Biochemist: The target is a DUF2690 domain-containing protein from Micromonospora, or perhaps one domain of it. The binder is a nanobody, and residues are counted straight along each chain, not by an antibody scheme.
Target sequence: MAAQQGCQTGAYVVVGFTLKDQNVTKQTHGDLWYSPACRAMWGDFNVPELMYPITGQLWTQPEYGGVNRLAASTTLVDTGNWTTPMVDWQQSVKFCGSHKGGIDPDMDLPSQGYNACTAWR
Starting nanobody: QVQLQESGGGLVQAGGSLRLSCAASERLSDEYAMGWFRQAPGREREFLAQIRLRNGKTYYAESVKDRTTISRDNAKNTVYLEMNNLNADDTGIYFCAAGRGPQVLEEGTIDYWGQGTQVTVSS

Here is the predicted structure of the unmutated complex.
Amino acid sequence: MAAQQGCQTGAYVVVGFTLKDQNVTKQTHGDLWYSPACRAMWGDFNVPELMYPITGQLWTQPEYGGVNRLAASTTLVDTGNWTTPMVDWQQSVKFCGSHKGGIDPDMDLPSQGYNACTAWR
Amino acid sequence: QVQLQESGGGLVQAGGSLRLSCAASERLSDEYAMGWFRQAPGREREFLAQIRLRNGKTYYAESVKDRTTISRDNAKNTVYLEMNNLNADDTGIYFCAAGRGPQVLEEGTIDYWGQGTQVTVSS
Repeated sequence: MAAQQGCQTGAYVVVGFTLKDQNVTKQTHGDLWYSPACRAMWGDFNVPELMYPITGQLWTQPEYGGVNRLAASTTLVDTGNWTTPMVDWQQSVKFCGSHKGGIDPDMDLPSQGYNACTAWR
Repeated sequence: QVQLQESGGGLVQAGGSLRLSCAASERLSDEYAMGWFRQAPGREREFLAQIRLRNGKTYYAESVKDRTTISRDNAKNTVYLEMNNLNADDTGIYFCAAGRGPQVLEEGTIDYWGQGTQVTVSS
């Protein structure tokens, strides 16, 4: 895994998604981050308003075949922030939000919706 | 210092196809994507397509995705752009670009630009 110190220096948001909920006025946002210093990625979930539990997931996909791996998952039951552990960017990475407890990472979900994902990066 | 050299520009008939090549002077690391931008007269330079050197994944601008293909030949450090069904709005300077990181290529993230090659679409 990438080193903890120095990974925040120069880090930036690669892409994000909006998790829609008609029962709230402030929508949940997820961002997929990249650290050039550590060659690592992670997800950051911001939940300003929540009516029902949501799930955040970070997925990895091997470059040479194999099974997608669920690198991190959490179910959020209150407002706040959640940041996943880092994963090495030697593999493709996808960050998702779901109202259904999880998603199939092979589905091409949109970047805004009731369930939403980034594209693989 | 990496140098990018475009070729294949020139005059093309409307309805025809554009086929460009971009050779890198040396192999870029697997952290790079290579891609293409264009600049029409009086307009900002716009992204067209990219390919991730590590795994060959492609990304296309929505406006051209139906008629555009980007490909690579890693042995030659070269990427290619093919665009079909050209019209006058495709006239402009086409630039090869390379940038590091997982994002889709953007002006601010480009490490290397080619000199550009003119494409002119005649009616």
What does the binding site look like?

Structural biologist: It mixes aromatic and charged residues. Strands supply the target's Y12, V14, Y34, R39, M41 and S92; loops supply Y64, W89, Q90, Q91, W120 and R121. Poses and outcomes alike are a structure prediction model's view, not lab results.

In the starting nanobody, CDR1 residues D30 and E31 form salt bridges with target R39. In CDR2, R52 lies against W89, R54 pairs with E63, N55 hydrogen-bonds to E63, and Y59 reaches W120 and R121. In CDR3, P102 sits among V14, Y34, M41, W89 and R121, beside Q103 on Y12. This is the first parent.

Biochemist: Start in CDR3. What does R100K with P102E do?

Structural biologist: Predicted affinity falls sharply, and the parent stays. R100 made only slight contact with Y12, whereas P102 sat in the mostly nonpolar pocket. The model finds no reliable pose for the pair. A charged glutamate probably suits that pocket poorly, but the two mutations aren't separated.

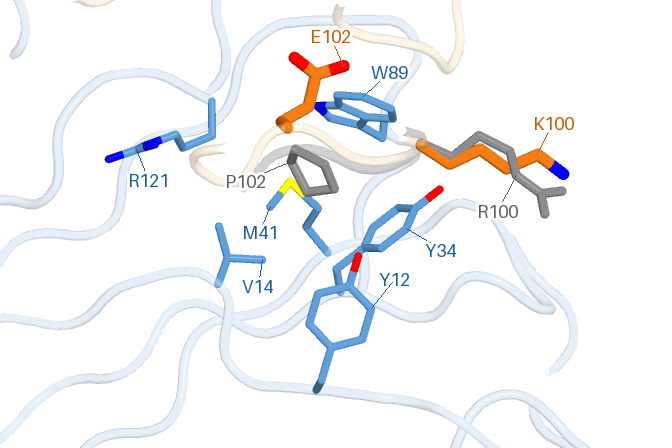
R100K and P102E laid onto the parent's pose, near target Y12, V14, Y34, M41, W89 and R121; old side chains are gray, new ones orange and target residues blue. Dashes in these pictures mark polar contacts in a single prediction; the text follows the consensus of the predictions, so the two can differ.

Biochemist: Now CDR1, with the same parent: E31K, which reverses a charge.

Structural biologist: This variant is much less likely to bind, by the model. E31 paired with target R39 and lay against W89; with lysine, the model no longer settles on a pose. The likely reason is that lysine and R39 are both positive. The parent is kept.

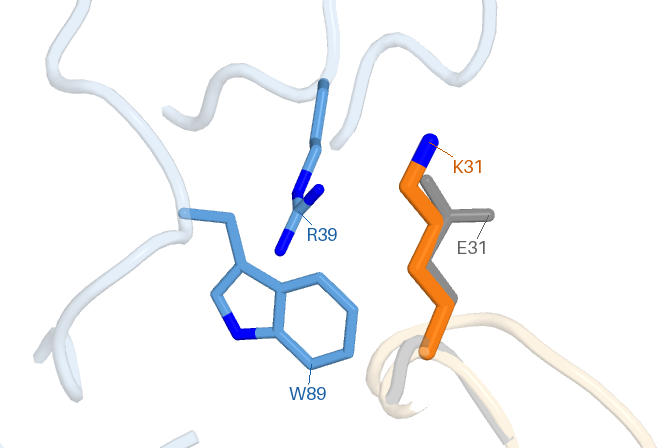
E31K laid onto the parent's pose, near target R39 and W89.

Biochemist: What about E31I, which removes the charge and offers a greasy side chain to W89?

Structural biologist: It is expected to reduce affinity greatly. Isoleucine could still touch W89, but it cannot form a salt bridge with R39, which may be why the predicted pose is lost. The parent stands.

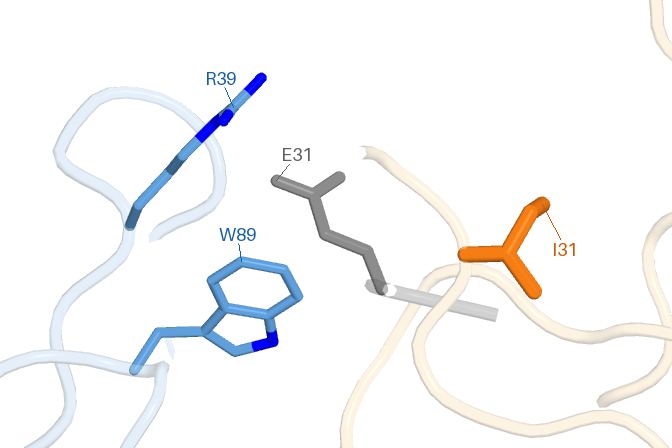
E31I near target R39 and W89.

Biochemist: Then E31V together with P102Y?

Structural biologist: Predicted affinity is far lower, so neither mutation is carried forward. Valine gives up the charge facing R39, and tyrosine puts a bulkier ring where P102 touched five target residues. Either change could contribute to the loss of a dependable pose; this variant can't say which.

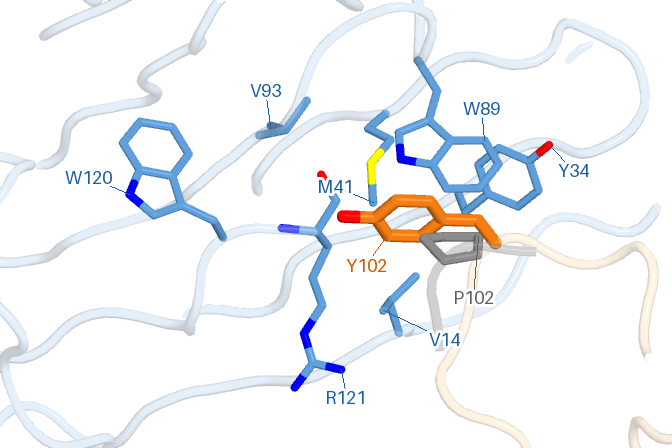
P102Y laid onto the parent's pose, near target V14, Y34, M41, W89, V93, W120 and R121.

Biochemist: Moving to CDR2: R52L, at the arginine that lies against W89.

Structural biologist: The model expects a large loss of affinity. Leucine is nonpolar too, so it might have been able to rest on W89, yet no trustworthy pose emerges. Losing arginine's positive charge and hydrogen-bonding ability is a plausible cause. The parent remains.

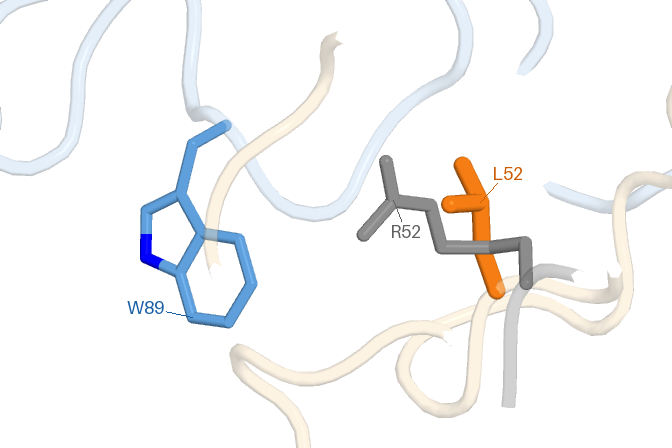
R52L near target W89.

Biochemist: And D30N with P102V? One removes a charge, the other swaps one nonpolar residue for another.

Structural biologist: Predicted affinity drops steeply. D30 had a salt bridge with R39, which neutral asparagine cannot make. P102 filled the pocket around V14, Y34 and M41, and valine has a different shape. The binding pose becomes uncertain, with the blame unassigned. The parent is unchanged.

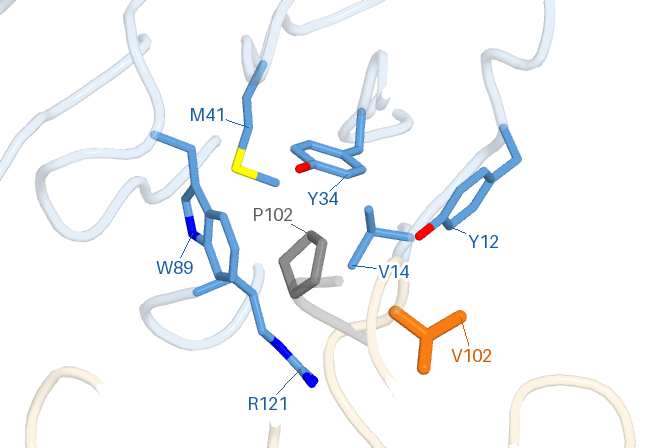
P102V laid onto the parent's pose, near target Y12, V14, Y34, M41, W89 and R121.

Biochemist: E31W plus N55K, then: an aromatic in CDR1 and a positive charge in CDR2.

Structural biologist: By the model, this pair is much less likely to bind. Tryptophan cannot replace E31's salt bridge with R39. N55 had hydrogen-bonded to target E63, a negative residue that lysine might have been thought to suit, but no clear pose results. The effects stay entangled, and the parent holds.

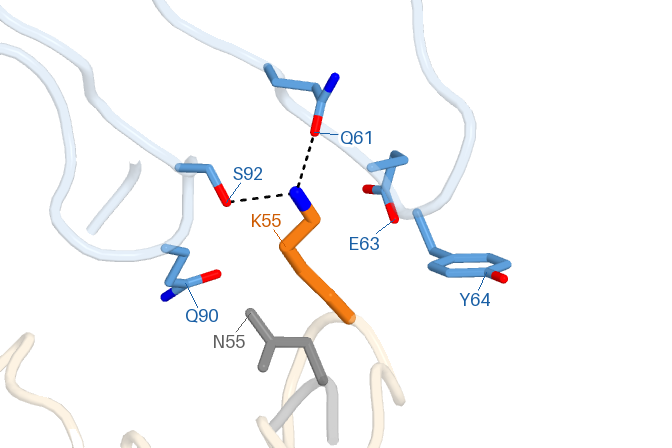
N55K near target Q61, E63, Y64, Q90 and S92.

Biochemist: Try two cuts to alanine, K57A and P102A.

Structural biologist: Predicted affinity falls a long way. K57, in CDR2, only grazed Q61 and S92, while P102 had broad contacts. Alanine is smaller than either residue, so lost packing at 102 is a reasonable suspicion, though not an isolated one. The model can't place the variant confidently, and the parent stays.

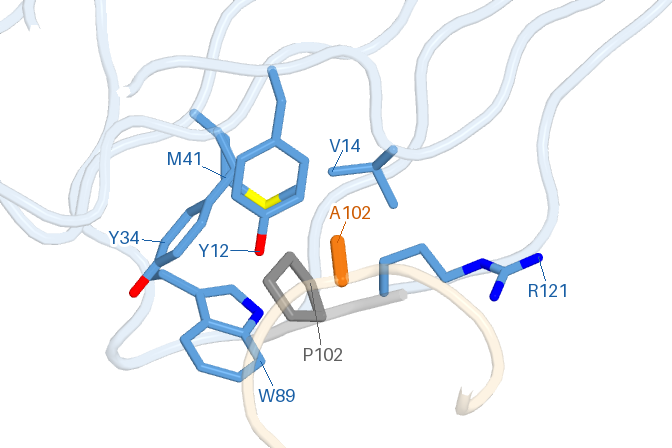
P102A laid onto the parent's pose, near target Y12, V14, Y34, M41, W89 and R121.

Biochemist: R54V alone. That arginine pairs with E63 but also sits near the like-charged R39.

Structural biologist: Predicted affinity is lower, though the drop is less severe than those so far. Valine still touches W89 and Q90 but loses the salt bridge with E63 and the hydrogen bond to W89's backbone. New hydrogen bonds appear from E31, R52 and N55, apparently without making up for a side chain that has neither charge nor polarity. The parent is retained.

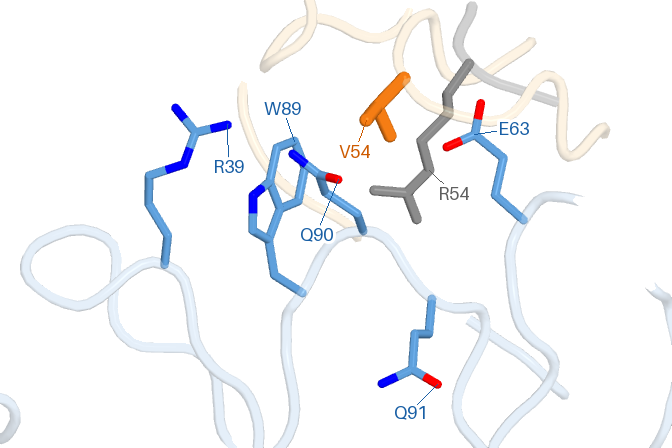
R54V near target R39, E63, W89, Q90 and Q91.

Biochemist: P102S, with nothing else changed?

Structural biologist: It is expected to cut affinity heavily, and here the effect belongs to position 102 alone. Serine is small and polar, so it probably fills the pocket around V14, Y34, M41 and W89 less well than proline. No firm pose is predicted, and the parent stays.

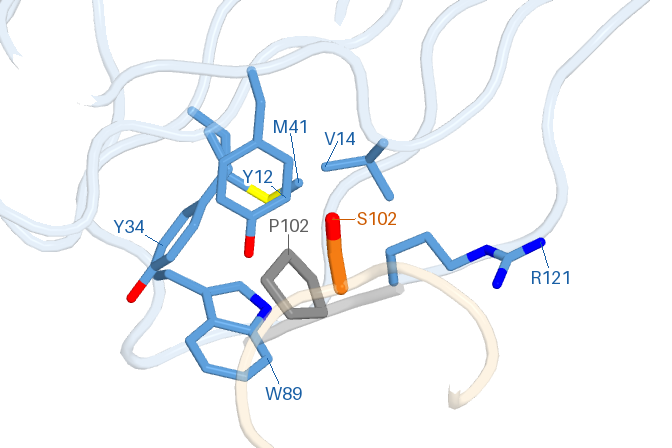
P102S laid onto the parent's pose, near target Y12, V14, Y34, M41, W89 and R121.

Biochemist: Next, R54H with Y59D, both in CDR2.

Structural biologist: Predicted affinity rises, and both mutations enter the new parent. H54 keeps contact with W89 and Q90 and hydrogen-bonds to Q90's backbone, while giving up the salt bridge with E63. Y59 had packed on R121; D59 forms a salt bridge with it. Opposite charges make that swap sensible, but the gain belongs to the pair. D30 also now hydrogen-bonds to Q90.

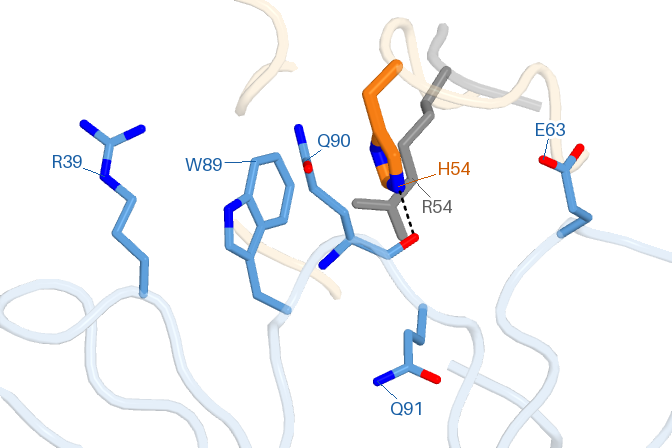
R54H near target R39, E63, W89, Q90 and Q91.

Biochemist: On that new parent, D30S and V104P?

Structural biologist: This variant is far less likely to bind, by the model. D30 was touching W89 and hydrogen-bonding to Q90; V104, in CDR3, had only a faint contact with R121. Serine is polar but uncharged, and proline may alter the loop. Neither can be singled out for the missing pose. The parent keeps D30 and V104.

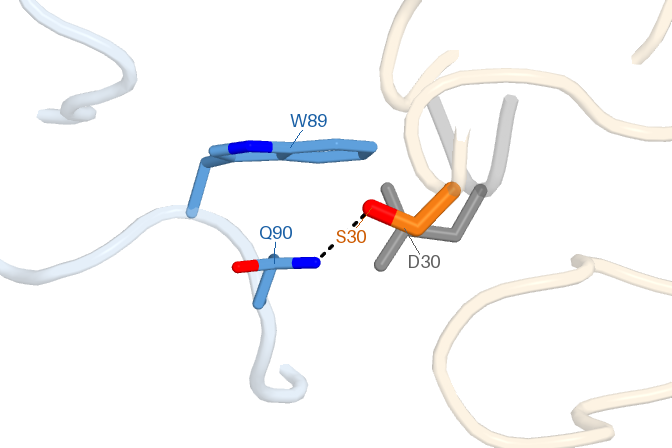
D30S near target W89 and Q90.

Biochemist: R52W with D59Y, which puts tyrosine back at 59?

Structural biologist: Predicted affinity plunges. Tyrosine removes the negative charge that met R121, and tryptophan replaces an arginine then only lightly touching W89 and R121. The model loses confidence in the pose, and the two effects can't be divided. The parent stands.

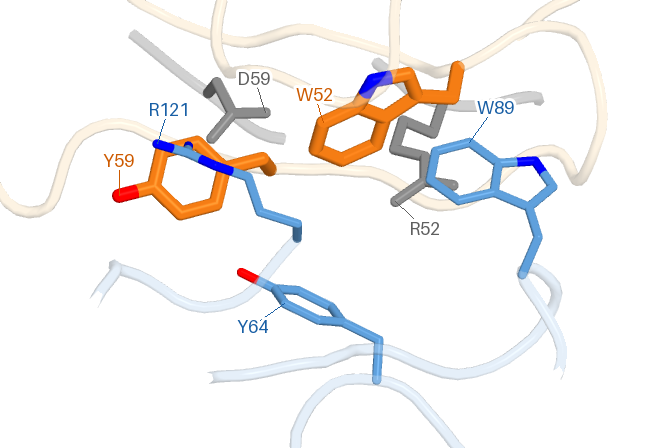
R52W and D59Y near target Y64, W89 and R121.

Biochemist: N55I, a polar residue in CDR2 made greasy?

Structural biologist: Predicted affinity is higher, and I55 joins H54 and D59 in the parent. N55 had been resting on Y64; I55 packs on Q90 and Q91 instead. R52 regains contact with W89 and hydrogen-bonds to its backbone, although E31 loses its salt bridge with R39. Isoleucine's larger nonpolar surface may help, along with this rearrangement.

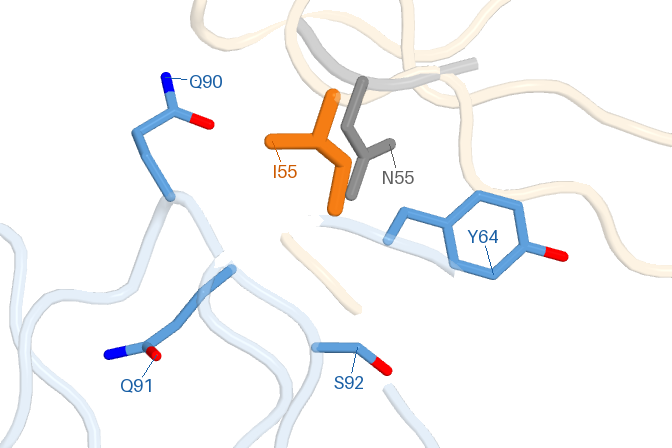
N55I near target Y64, Q90, Q91 and S92.

Biochemist: With that parent, Q50E and K57H? One adds a negative charge near R121, the other tones down a positive one.

Structural biologist: The model predicts weaker binding. E50 does gain a salt bridge with R121. H57 gains a hydrogen bond to S92 but gives up K57's bond to the W120 backbone. The contacts don't clearly explain why the balance is unfavorable, so the parent keeps Q50 and K57.

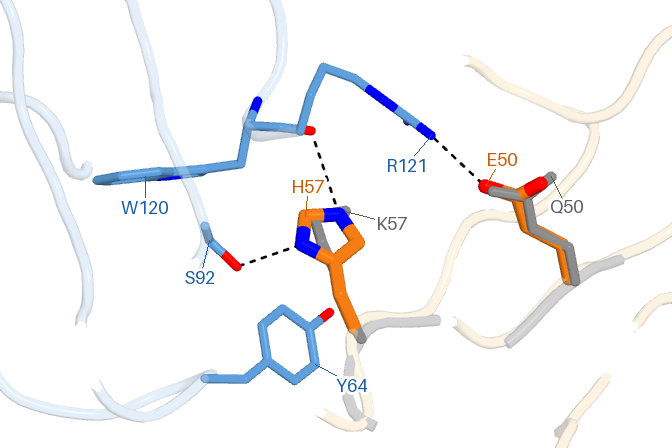
Q50E and K57H near target Y64, S92, W120 and R121.

Biochemist: D59N is a close test: similar size, no charge.

Structural biologist: It is expected to reduce affinity. N59 hydrogen-bonds to the W120 backbone, but the salt bridge with R121 is gone, and K57 loses its own bond to W120 and its packing on R121. Since only this residue changes, the result supports a role for aspartate's negative charge. D59 remains in the parent.

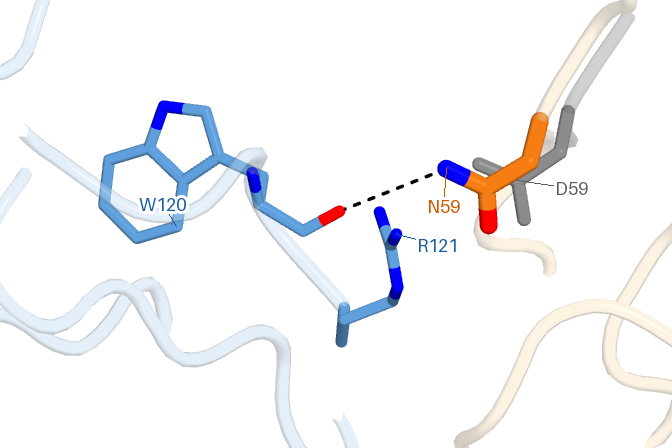
D59N near target W120 and R121.

Biochemist: What if H54R restores the original arginine?

Structural biologist: Predicted affinity holds about level. Either side chain packs on Q90; with arginine, D30 loses a hydrogen bond to Q90 and K57 its contact with S92. Those small losses don't register as a clear change. The parent keeps H54.

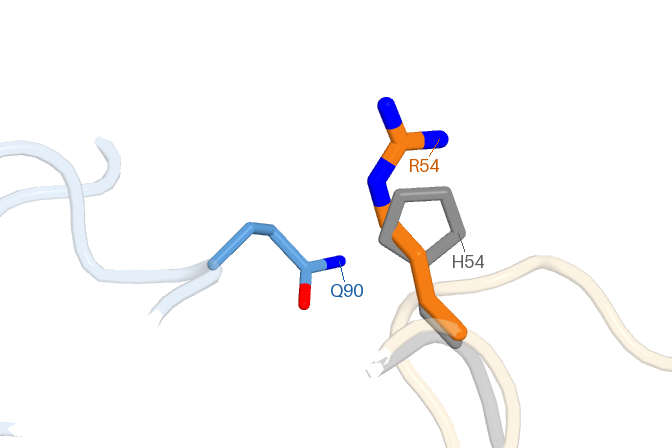
H54R near target Q90.

Biochemist: And R52I, by itself?

Structural biologist: Predicted affinity falls dramatically. R52 had packed on W89 and hydrogen-bonded to its backbone; I52 holds no lasting contact with the target. H54 moves onto W89, evidently too little to compensate. Isoleucine has neither arginine's charge nor its hydrogen-bonding ability. The parent is unchanged.

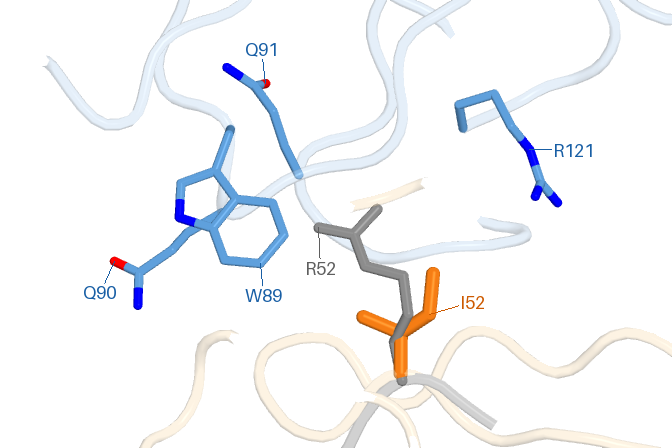
R52I near target W89, Q90, Q91 and R121.

Biochemist: Which design is the overall best, then, and what does this target want from a binder?

Structural biologist: The best is the parent carrying R54H, N55I and Y59D, with predicted affinity far above the start.
Final nanobody: QVQLQESGGGLVQAGGSLRLSCAASERLSDEYAMGWFRQAPGREREFLAQIRLHIGKTDYAESVKDRTTISRDNAKNTVYLEMNNLNADDTGIYFCAAGRGPQVLEEGTIDYWGQGTQVTVSS

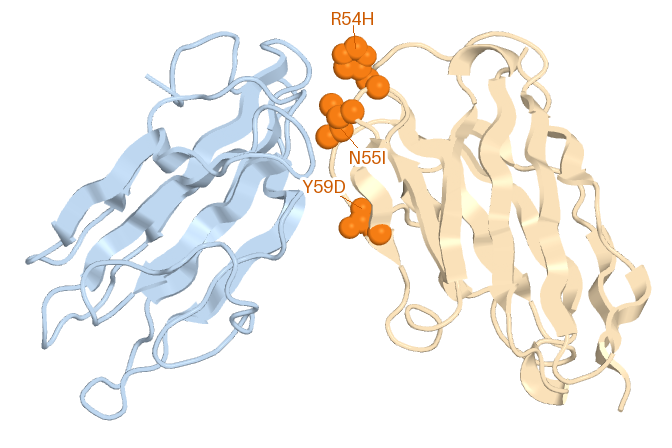
The whole final complex, target pale blue and binder pale orange, with the side chains that differ from the start as orange spheres.

The predictions favor keeping arginine at 52, against W89: leucine and isoleucine each fail alone, and tryptophan fails alongside another mutation. They also favor a compact, nonpolar proline at 102, among V14, Y34, M41 and W89. Serine alone is costly there; the other replacements came with partners, so their own effects are less certain.

At 59, a negative charge suits R121, as the asparagine variant supports. At 55, isoleucine does well against Q90 and Q91. Position 54 accepts histidine or arginine about equally in the later parent, while valine does worse in the original one.

In CDR1, keep E31: lysine and isoleucine each fail alone, though only in the starting design, and its salt bridge with R39 is absent from the final pose. D30 now pairs with R39 and hydrogen-bonds to Q90, so an acid looks sensible there, but its replacements were never tested alone. K57 also seems worth keeping, for its contacts with Y64, S92 and W120, with the same caveat.

Above all, avoid putting positive charge at 31 near R39, trading R52 for a greasy side chain, or neutralizing D59.